Biochemist: The target is thioredoxin peroxidase, possibly just one domain of it: MSHTAPDFKAQAVLDQEFVEVSLSKYRGKYVVLFFYPLDFTFVCPTEITAFSDRYKEFADMNTEVLGVSVDSQFSHLAWIQTDRKEGGLGDLAYPLVADLKKEISQAYGVLSPEGIALRGLYIIDKEGVIQASHASSPQ

The starting binder is a 117-residue nanobody: DVQLVESGGGVVQPGGSLRLSCVASGYPFRFLLMGWYRQAPGKEREKVAHILLKDAPSYADSAKGRFTISRDESKNTVYLQMNSLRPEDTAAYYCRAEPLMSADEYWGQGTLVTVSS

Here is the predicted structure of the unmutated complex.
Amino acid sequence: MSHTAPDFKAQAVLDQEFVEVSLSKYRGKYVVLFFYPLDFTFVCPTEITAFSDRYKEFADMNTEVLGVSVDSQFSHLAWIQTDRKEGGLGDLAYPLVADLKKEISQAYGVLSPEGIALRGLYIIDKEGVIQASHASSPQ
Amino acid sequence: DVQLVESGGGVVQPGGSLRLSCVASGYPFRFLLMGWYRQAPGKEREKVAHILLKDAPSYADSAKGRFTISRDESKNTVYLQMNSLRPEDTAAYYCRAEPLMSADEYWGQGTLVTVSS
């Protein structure tokens, strides 16, 4: 689906700090934007940490990574401060975005009836256009 | 499971060109981070180029200006066009695929490139 990706502005966690991010801030770069249900769940943190372990490969291709869930920035911070061996993420090379109001997940069509994001993956180009997408249906 | 089938290696004189191909299957191609690596005898495997989108390539310094990585979504294929080949480009060349949202990586069998007179 070749649509302009919905813009957003939200709090995020990067480098143990709270930062504000917007999608439009990344014009001129590619963005891998992914959605996951909830922090501190058994839903495969290895996928989230793999993006961090590979971050240099993305950066070399002028590509940024953003992860999104409905959790607050405080939950995100606690999760990255938890060791991978204890079910945490450890520090990440890219922001985790807090979609606390659920507006981002709603705009991307991944908000479930239970109020959490379904898994989704979007590759967004330098002009903010979605070039590839895969998302679970919220049915 | 991603399967990778490489082709296009061979023997070429210095200054010549070769085009390597790698066909991927077993995963949606648009969500594969694709790359080419090489390993010369007695050396560590090194990155040559990688590509996520058709206009989002990256190259190792040794490849810049001479090699071009590209991908064709309709054929599930990644290419490495190698121009102005030098003897130091002699190596086994490997296709690599990394599915997004996964810690896995997959490798092709390798194709030998020999640059000699």

Where does it sit?

Structural biologist: Every structure and outcome here is predicted rather than measured. Numbering runs sequentially along each chain, without an antibody scheme. The nanobody covers a hydrophobic patch where the target's helical Phe51, Phe58 and Met61 meet Tyr30, Leu121 and Ile123 on its strands. The target's Arg54, Glu57 and Asp60 add charge nearby. We compare each design with the best so far, called the reference.

Biochemist: Does a design with Arg30→Ser, Ser58→Gly and Glu98→Leu lose or gain affinity relative to the start?

Structural biologist: It gains predicted affinity and becomes the reference. In CDR3, Leu98 still lies against the target's Arg54, giving up glutamate's salt bridge but also its like-charge clash with the target's Glu57. Ser30 in CDR1 only grazes the target's Ala132, where arginine packed, and Gly58 in CDR2 drops a hydrogen bond to the target's Asp60 backbone. The binder's His50 gains a hydrogen bond to Glu57. Charge relief may help, but no single substitution can take the credit.

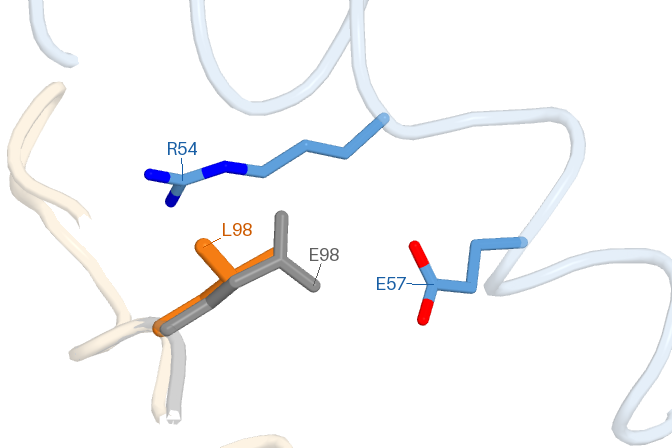
Glu98→Leu beside the target's Arg54 and Glu57, with the old side chain gray, the new one orange and target residues blue. Only one of the repeated predictions is pictured each time, with dashes for its possible hydrogen bonds; the text counts only contacts that most of the models share.

Biochemist: Should I expect Leu53→Trp, Asp55→Leu and Ser102→Tyr to boost binding?

Structural biologist: No, expect a steep decline, with no reliable pose predicted. In the reference, CDR2's Leu53 rests on the target's Tyr30 and Ile123, Asp55 hydrogen-bonds to that tyrosine, and CDR3's Ser102 bonds through its backbone to the target's Arg54. Added bulk or the lost polar partner could be responsible.

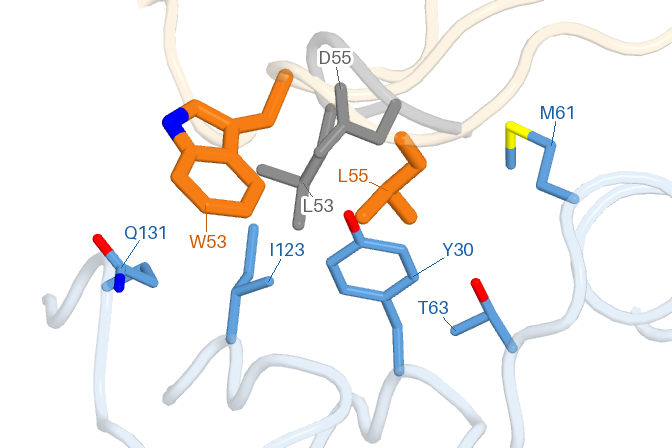
Leu53→Trp and Asp55→Leu near the target's Tyr30, Ile123 and Gln131.

Biochemist: In what direction, if any, would Gly58→Ser, Leu100→Ile and Ser102→Thr move binding?

Structural biologist: Sharply downward, by prediction. At CDR3 position 100, isoleucine loses the target's Phe51 and reaches its Val32 instead. Thr102 keeps the backbone bond to the target's Arg54, while Ser58 only brushes the surface. The binder's His50 also loses its bond to the target's Glu57. Branching close to the backbone may suit CDR3 poorly, though the substitutions are not separated.

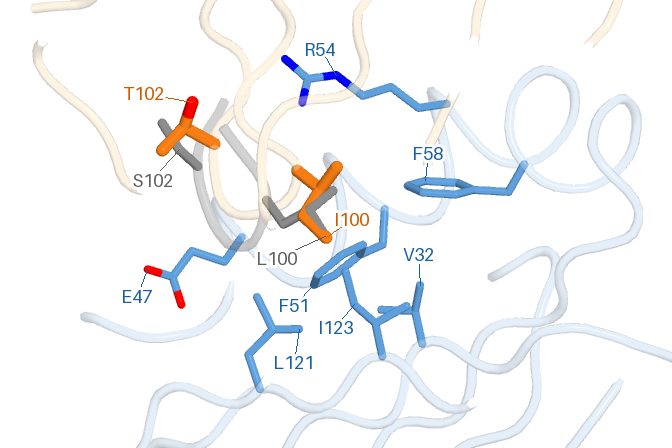
Leu100→Ile and Ser102→Thr with the target's Val32, Phe51, Arg54 and Phe58.

Biochemist: True or false: Leu53→Ile would cost the nanobody some binding.

Structural biologist: False; it gains predicted binding and becomes the reference. Isoleucine keeps leucine's contacts with the target's Tyr30 and Ile123 and adds Gln131. The side chain is equally large and greasy, so its shape probably fits these strands better.

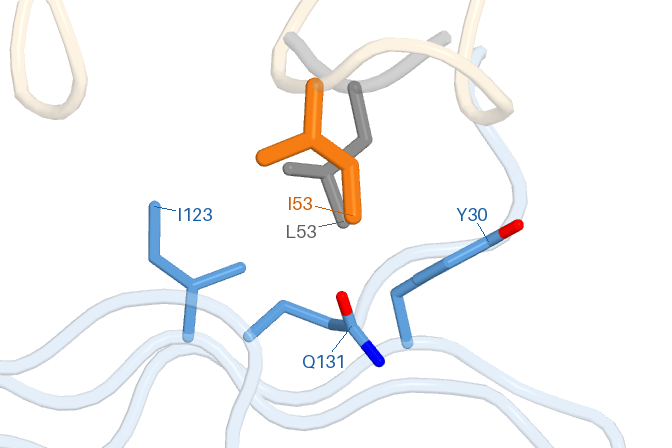
Leu53→Ile against the target's Tyr30, Ile123 and Gln131.

Biochemist: Does Pro99→Phe lose or gain affinity?

Structural biologist: It loses a great deal in the model. The backbone of CDR3's Pro99 hydrogen-bonds to the target's Arg54, whereas phenylalanine finds no lasting contact. The binder's Asp104 loses its backbone bond to Arg54 too, and its Arg96 ends up near that like charge. Proline's ring restricts the backbone, and presumably holds this loop in shape.

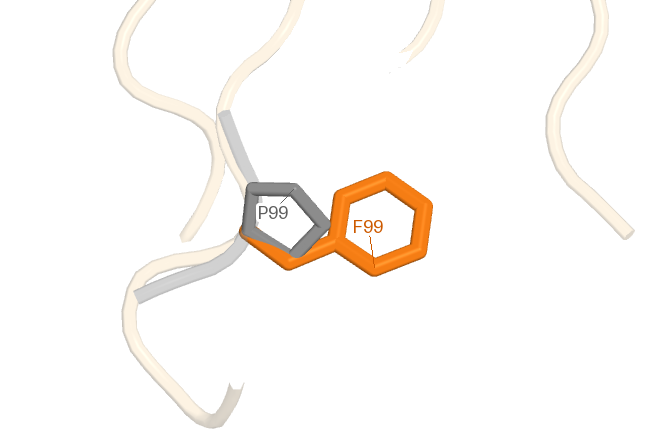
Pro99→Phe, with no target residue close enough to draw.

Biochemist: Should I expect a boost from His50→Trp, Ala56→Val and Arg96→Asn?

Structural biologist: No, a large decline is predicted. In CDR2, Trp50 bonds to the backbone of the target's Glu57, where histidine bonded to its side chain, and Val56 adds the target's Met61 to its Tyr30 contact. In CDR3, Asn96 forfeits arginine's salt bridge to Glu57. The binder's Pro99 and Ser102 also release the target's Arg54, although its Glu105 pairs with it. Weaker engagement of both charged residues is a plausible cause.

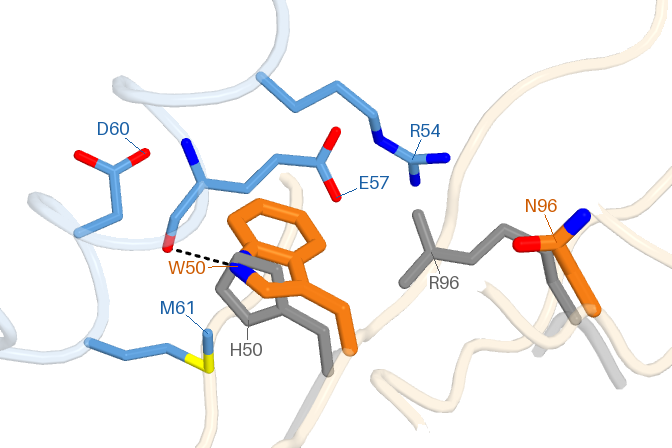
His50→Trp and Arg96→Asn with the target's Arg54, Glu57, Asp60 and Met61.

Biochemist: Which way, if any, would Pro99→Arg move binding?

Structural biologist: Far downward in the prediction. Like phenylalanine, arginine makes no stable contact. Backbone bonds to the target's Arg54 vanish at binder positions 99, 102 and 104, and a new salt bridge from the binder's Glu105 does not compensate. Two such different replacements faring alike suggests that proline's shape is what matters.

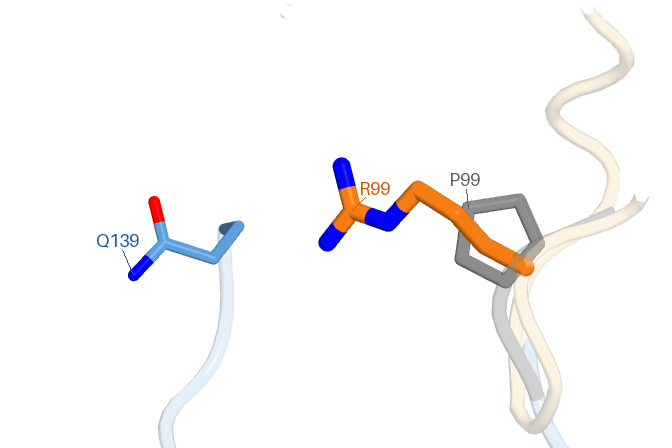
Pro99→Arg with the target's Gln139.

Biochemist: True or false: His50→Asp would cost some binding.

Structural biologist: True, much of the predicted binding is lost. Histidine hydrogen-bonds to the target's Glu57 and lies against its Asp60 and Met61. Aspartate keeps only the Met61 packing and puts a negative charge beside Glu57, probably replacing attraction with repulsion.

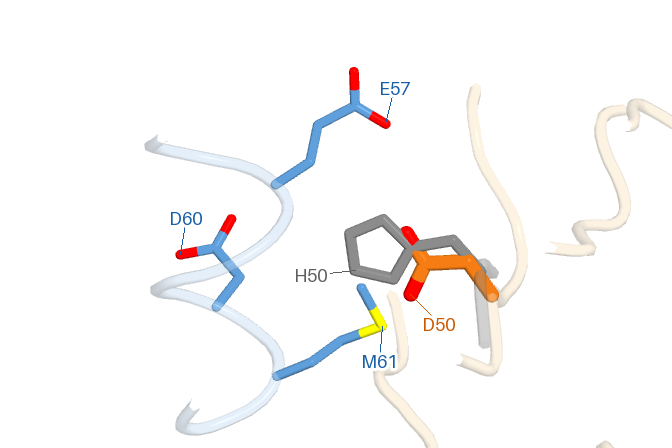
His50→Asp beside the target's Glu57, Asp60 and Met61.

Biochemist: Do Phe31→Leu, Leu52→Phe and Leu100→Val together lose or gain affinity?

Structural biologist: They lose heavily in the prediction, which yields no trustworthy pose. In the reference, CDR1's Phe31 spans the target's Leu121, Ile123 and Ala132 through His134. CDR2's Leu52 meets the target's Met61, Thr63 and Ile123, and Leu100 meets its Phe51, Phe58 and Leu121. All the replacements are hydrophobic, so size and shape seem to count, though I cannot say at which position.

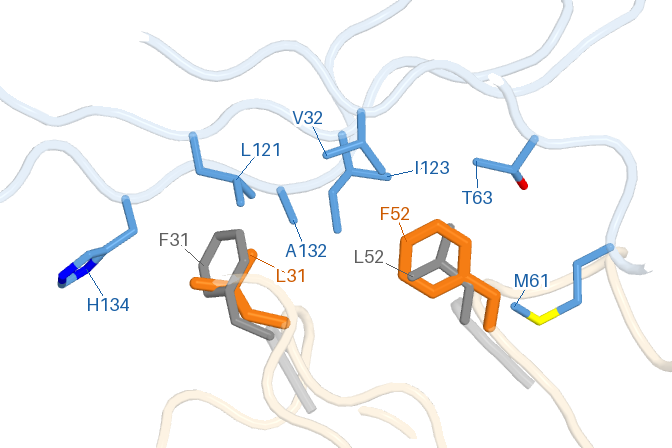
Phe31→Leu and Leu52→Phe among the target's Met61, Leu121, Ile123 and His134.

Biochemist: Should I expect Asp104→Glu to boost binding?

Structural biologist: No, expect essentially no change, so the reference stays. Both CDR3 residues bond to the target's Arg54 through the backbone, which likely explains why a longer acidic side chain matters so little.

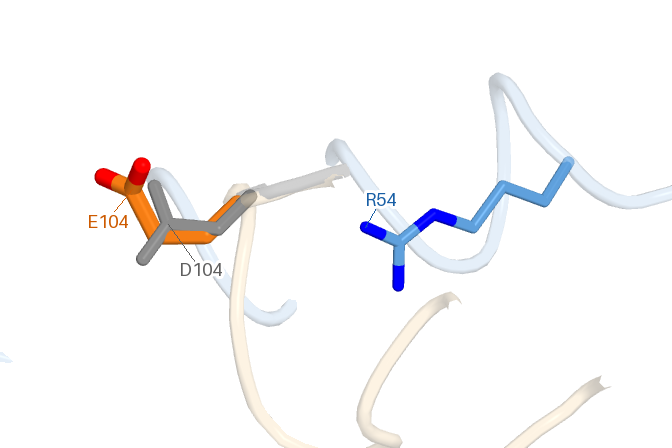
Asp104→Glu beside the target's Arg54.

Biochemist: In what direction, if any, would Ser102→Tyr alone move binding?

Structural biologist: Steeply downward, with no dependable pose predicted. Serine's bond to the target's Arg54 also uses the backbone, but here a large ring may not fit the loop's bound shape. This substitution could by itself explain the earlier design containing it, so Trp53 and Leu55 remain unjudged.

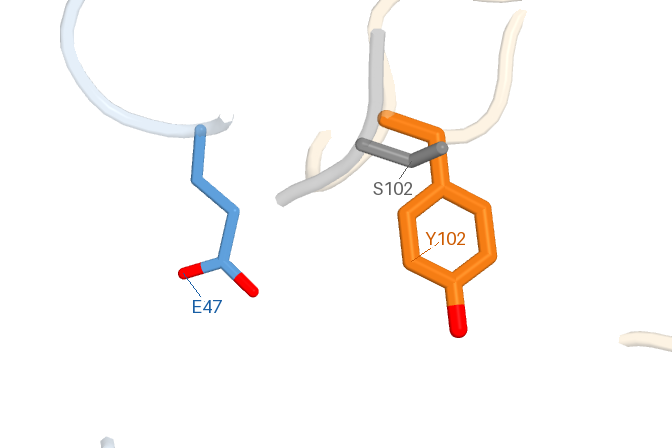
Ser102→Tyr near the target's Glu47.

Biochemist: True or false: Leu33→Arg would cost some binding.

Structural biologist: True; predicted binding falls far, and the model cannot place the nanobody with confidence. CDR1's Leu33 lies against the target's Glu57, Phe58 and Met61. Arginine might seem a partner for the glutamate, but it would probably push a long, charged group into a largely hydrophobic spot.

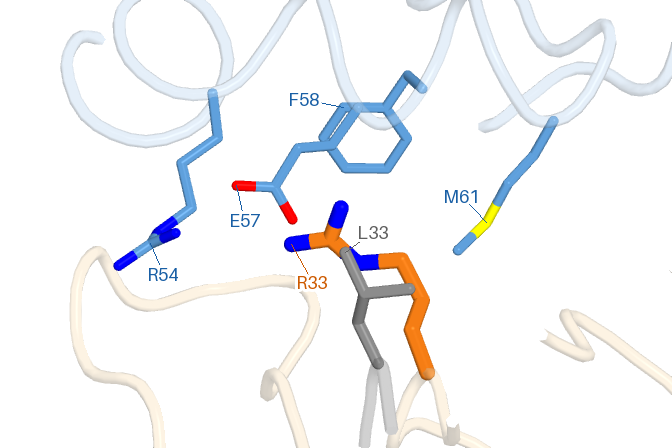
Leu33→Arg with the target's Arg54, Glu57, Phe58 and Met61.

Biochemist: Does Leu98→Pro lose or gain affinity?

Structural biologist: It loses predicted affinity, though less severely. Proline still rests on the target's Arg54, but the binder's Arg96 now sits near that positive charge, and its Leu33 leaves the target's Phe58. Despite new contacts, including a salt bridge from the binder's Glu105 to Arg54, a second consecutive proline may distort CDR3.

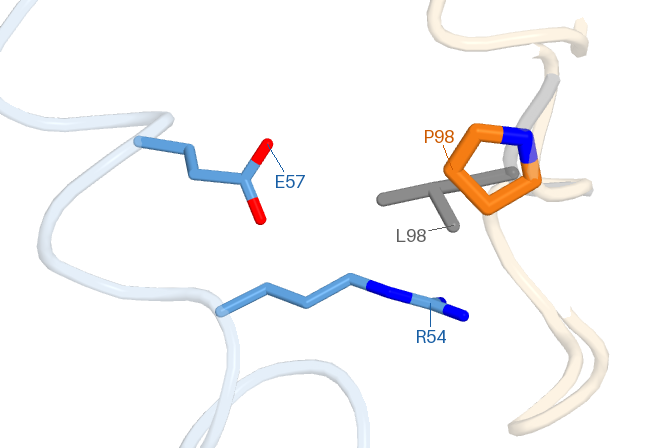
Leu98→Pro beside the target's Arg54 and Glu57.

Biochemist: Should I expect Pro57→Thr to boost binding?

Structural biologist: Yes, a boost is predicted, and this becomes the reference. Either residue only skims the target's Asp60 and Met61, so the changes lie elsewhere in CDR2. The binder's Lys54 gains a hydrogen bond to the target's Gln131, and its Asp55 gains one to the target's Tyr30 plus a salt bridge to Lys126, while Ile53 lets go of the target's Ile123. Removing proline may let the loop settle differently.

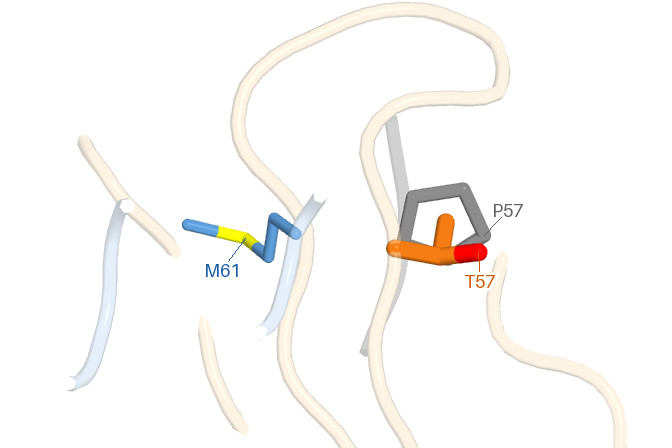
Pro57→Thr near the target's Met61.

Biochemist: Which way, if any, would Leu52→Asn move binding?

Structural biologist: A long way down in the model, leaving no credible pose. Leucine sits against the target's Met61 and Ile123. Asparagine is similar in size but polar, and burying its amide against those side chains is probably costly.

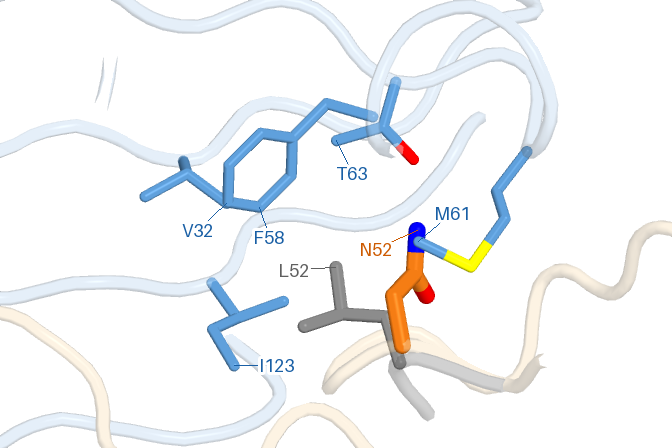
Leu52→Asn, laid onto the reference pose, with the target's Val32, Phe58, Met61 and Ile123.

Biochemist: True or false: Ile51→Met would cost some binding.

Structural biologist: False; predicted binding is retained at about the same level, and the reference stays. Both CDR2 side chains hardly reach the target's Met61, so the swap changes little at the interface.

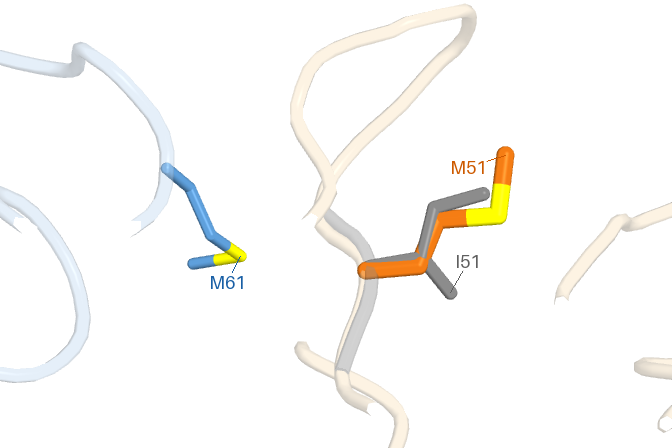
Ile51→Met near the target's Met61.

Biochemist: Does Leu33→Ile lose or gain affinity?

Structural biologist: Neither, by prediction, so it is not carried forward. Isoleucine drops the contact with the target's Glu57 but keeps Phe58 and Met61. Taken with the arginine result, this suggests that the hydrophobic contacts are what count here.

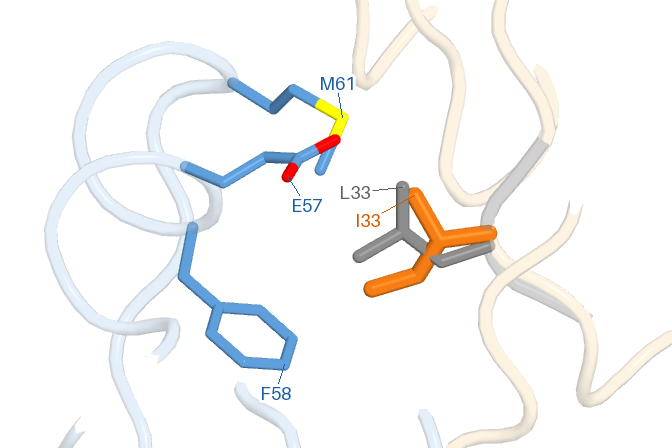
Leu33→Ile with the target's Glu57, Phe58 and Met61.

Biochemist: Which design is best overall?

Structural biologist: The one carrying Arg30→Ser, Leu53→Ile, Pro57→Thr, Ser58→Gly and Glu98→Leu. It is predicted to bind far better than the start, with a confidently modelled interface. Its sequence is: DVQLVESGGGVVQPGGSLRLSCVASGYPFSFLLMGWYRQAPGKEREKVAHILIKDATGYADSAKGRFTISRDESKNTVYLQMNSLRPEDTAAYYCRALPLMSADEYWGQGTLVTVSS

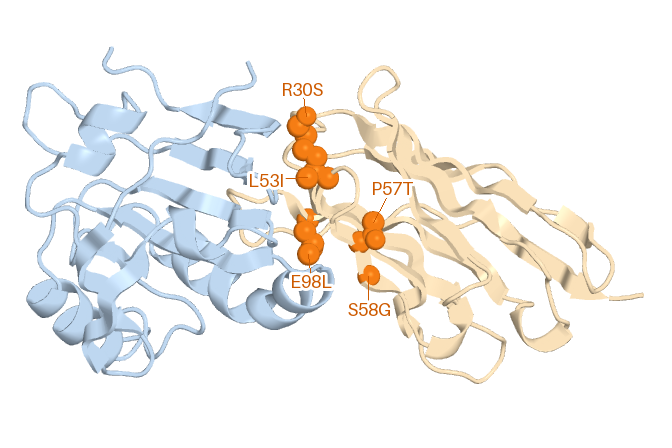
The whole final complex, with the target pale blue, the binder pale orange and side chains that differ from the start as orange spheres.

Biochemist: What does this target want from a binder?

Structural biologist: The predictions favor well-fitted hydrophobic side chains over the target's Phe51, Phe58, Met61, Leu121 and Ile123. The binder supplies leucine or isoleucine at 33 and leucine at 52, along with Phe31 and Leu100, which are only varied in combination. Its Ile53 suits the target's Tyr30 and Gln131.

Around that core, the models favor His50 and Arg96 facing the target's Glu57, and a CDR3 whose backbone cradles the target's Arg54, with leucine at 98, proline at 99 and a small serine at 102. Threonine at binder position 57 seems to help Lys54 and Asp55 make their polar contacts. The predictions argue against negative charge beside the target's Glu57, charged or polar groups in the hydrophobic patch, a bulky ring at binder position 102, and removing Pro99 or adding a proline just before it.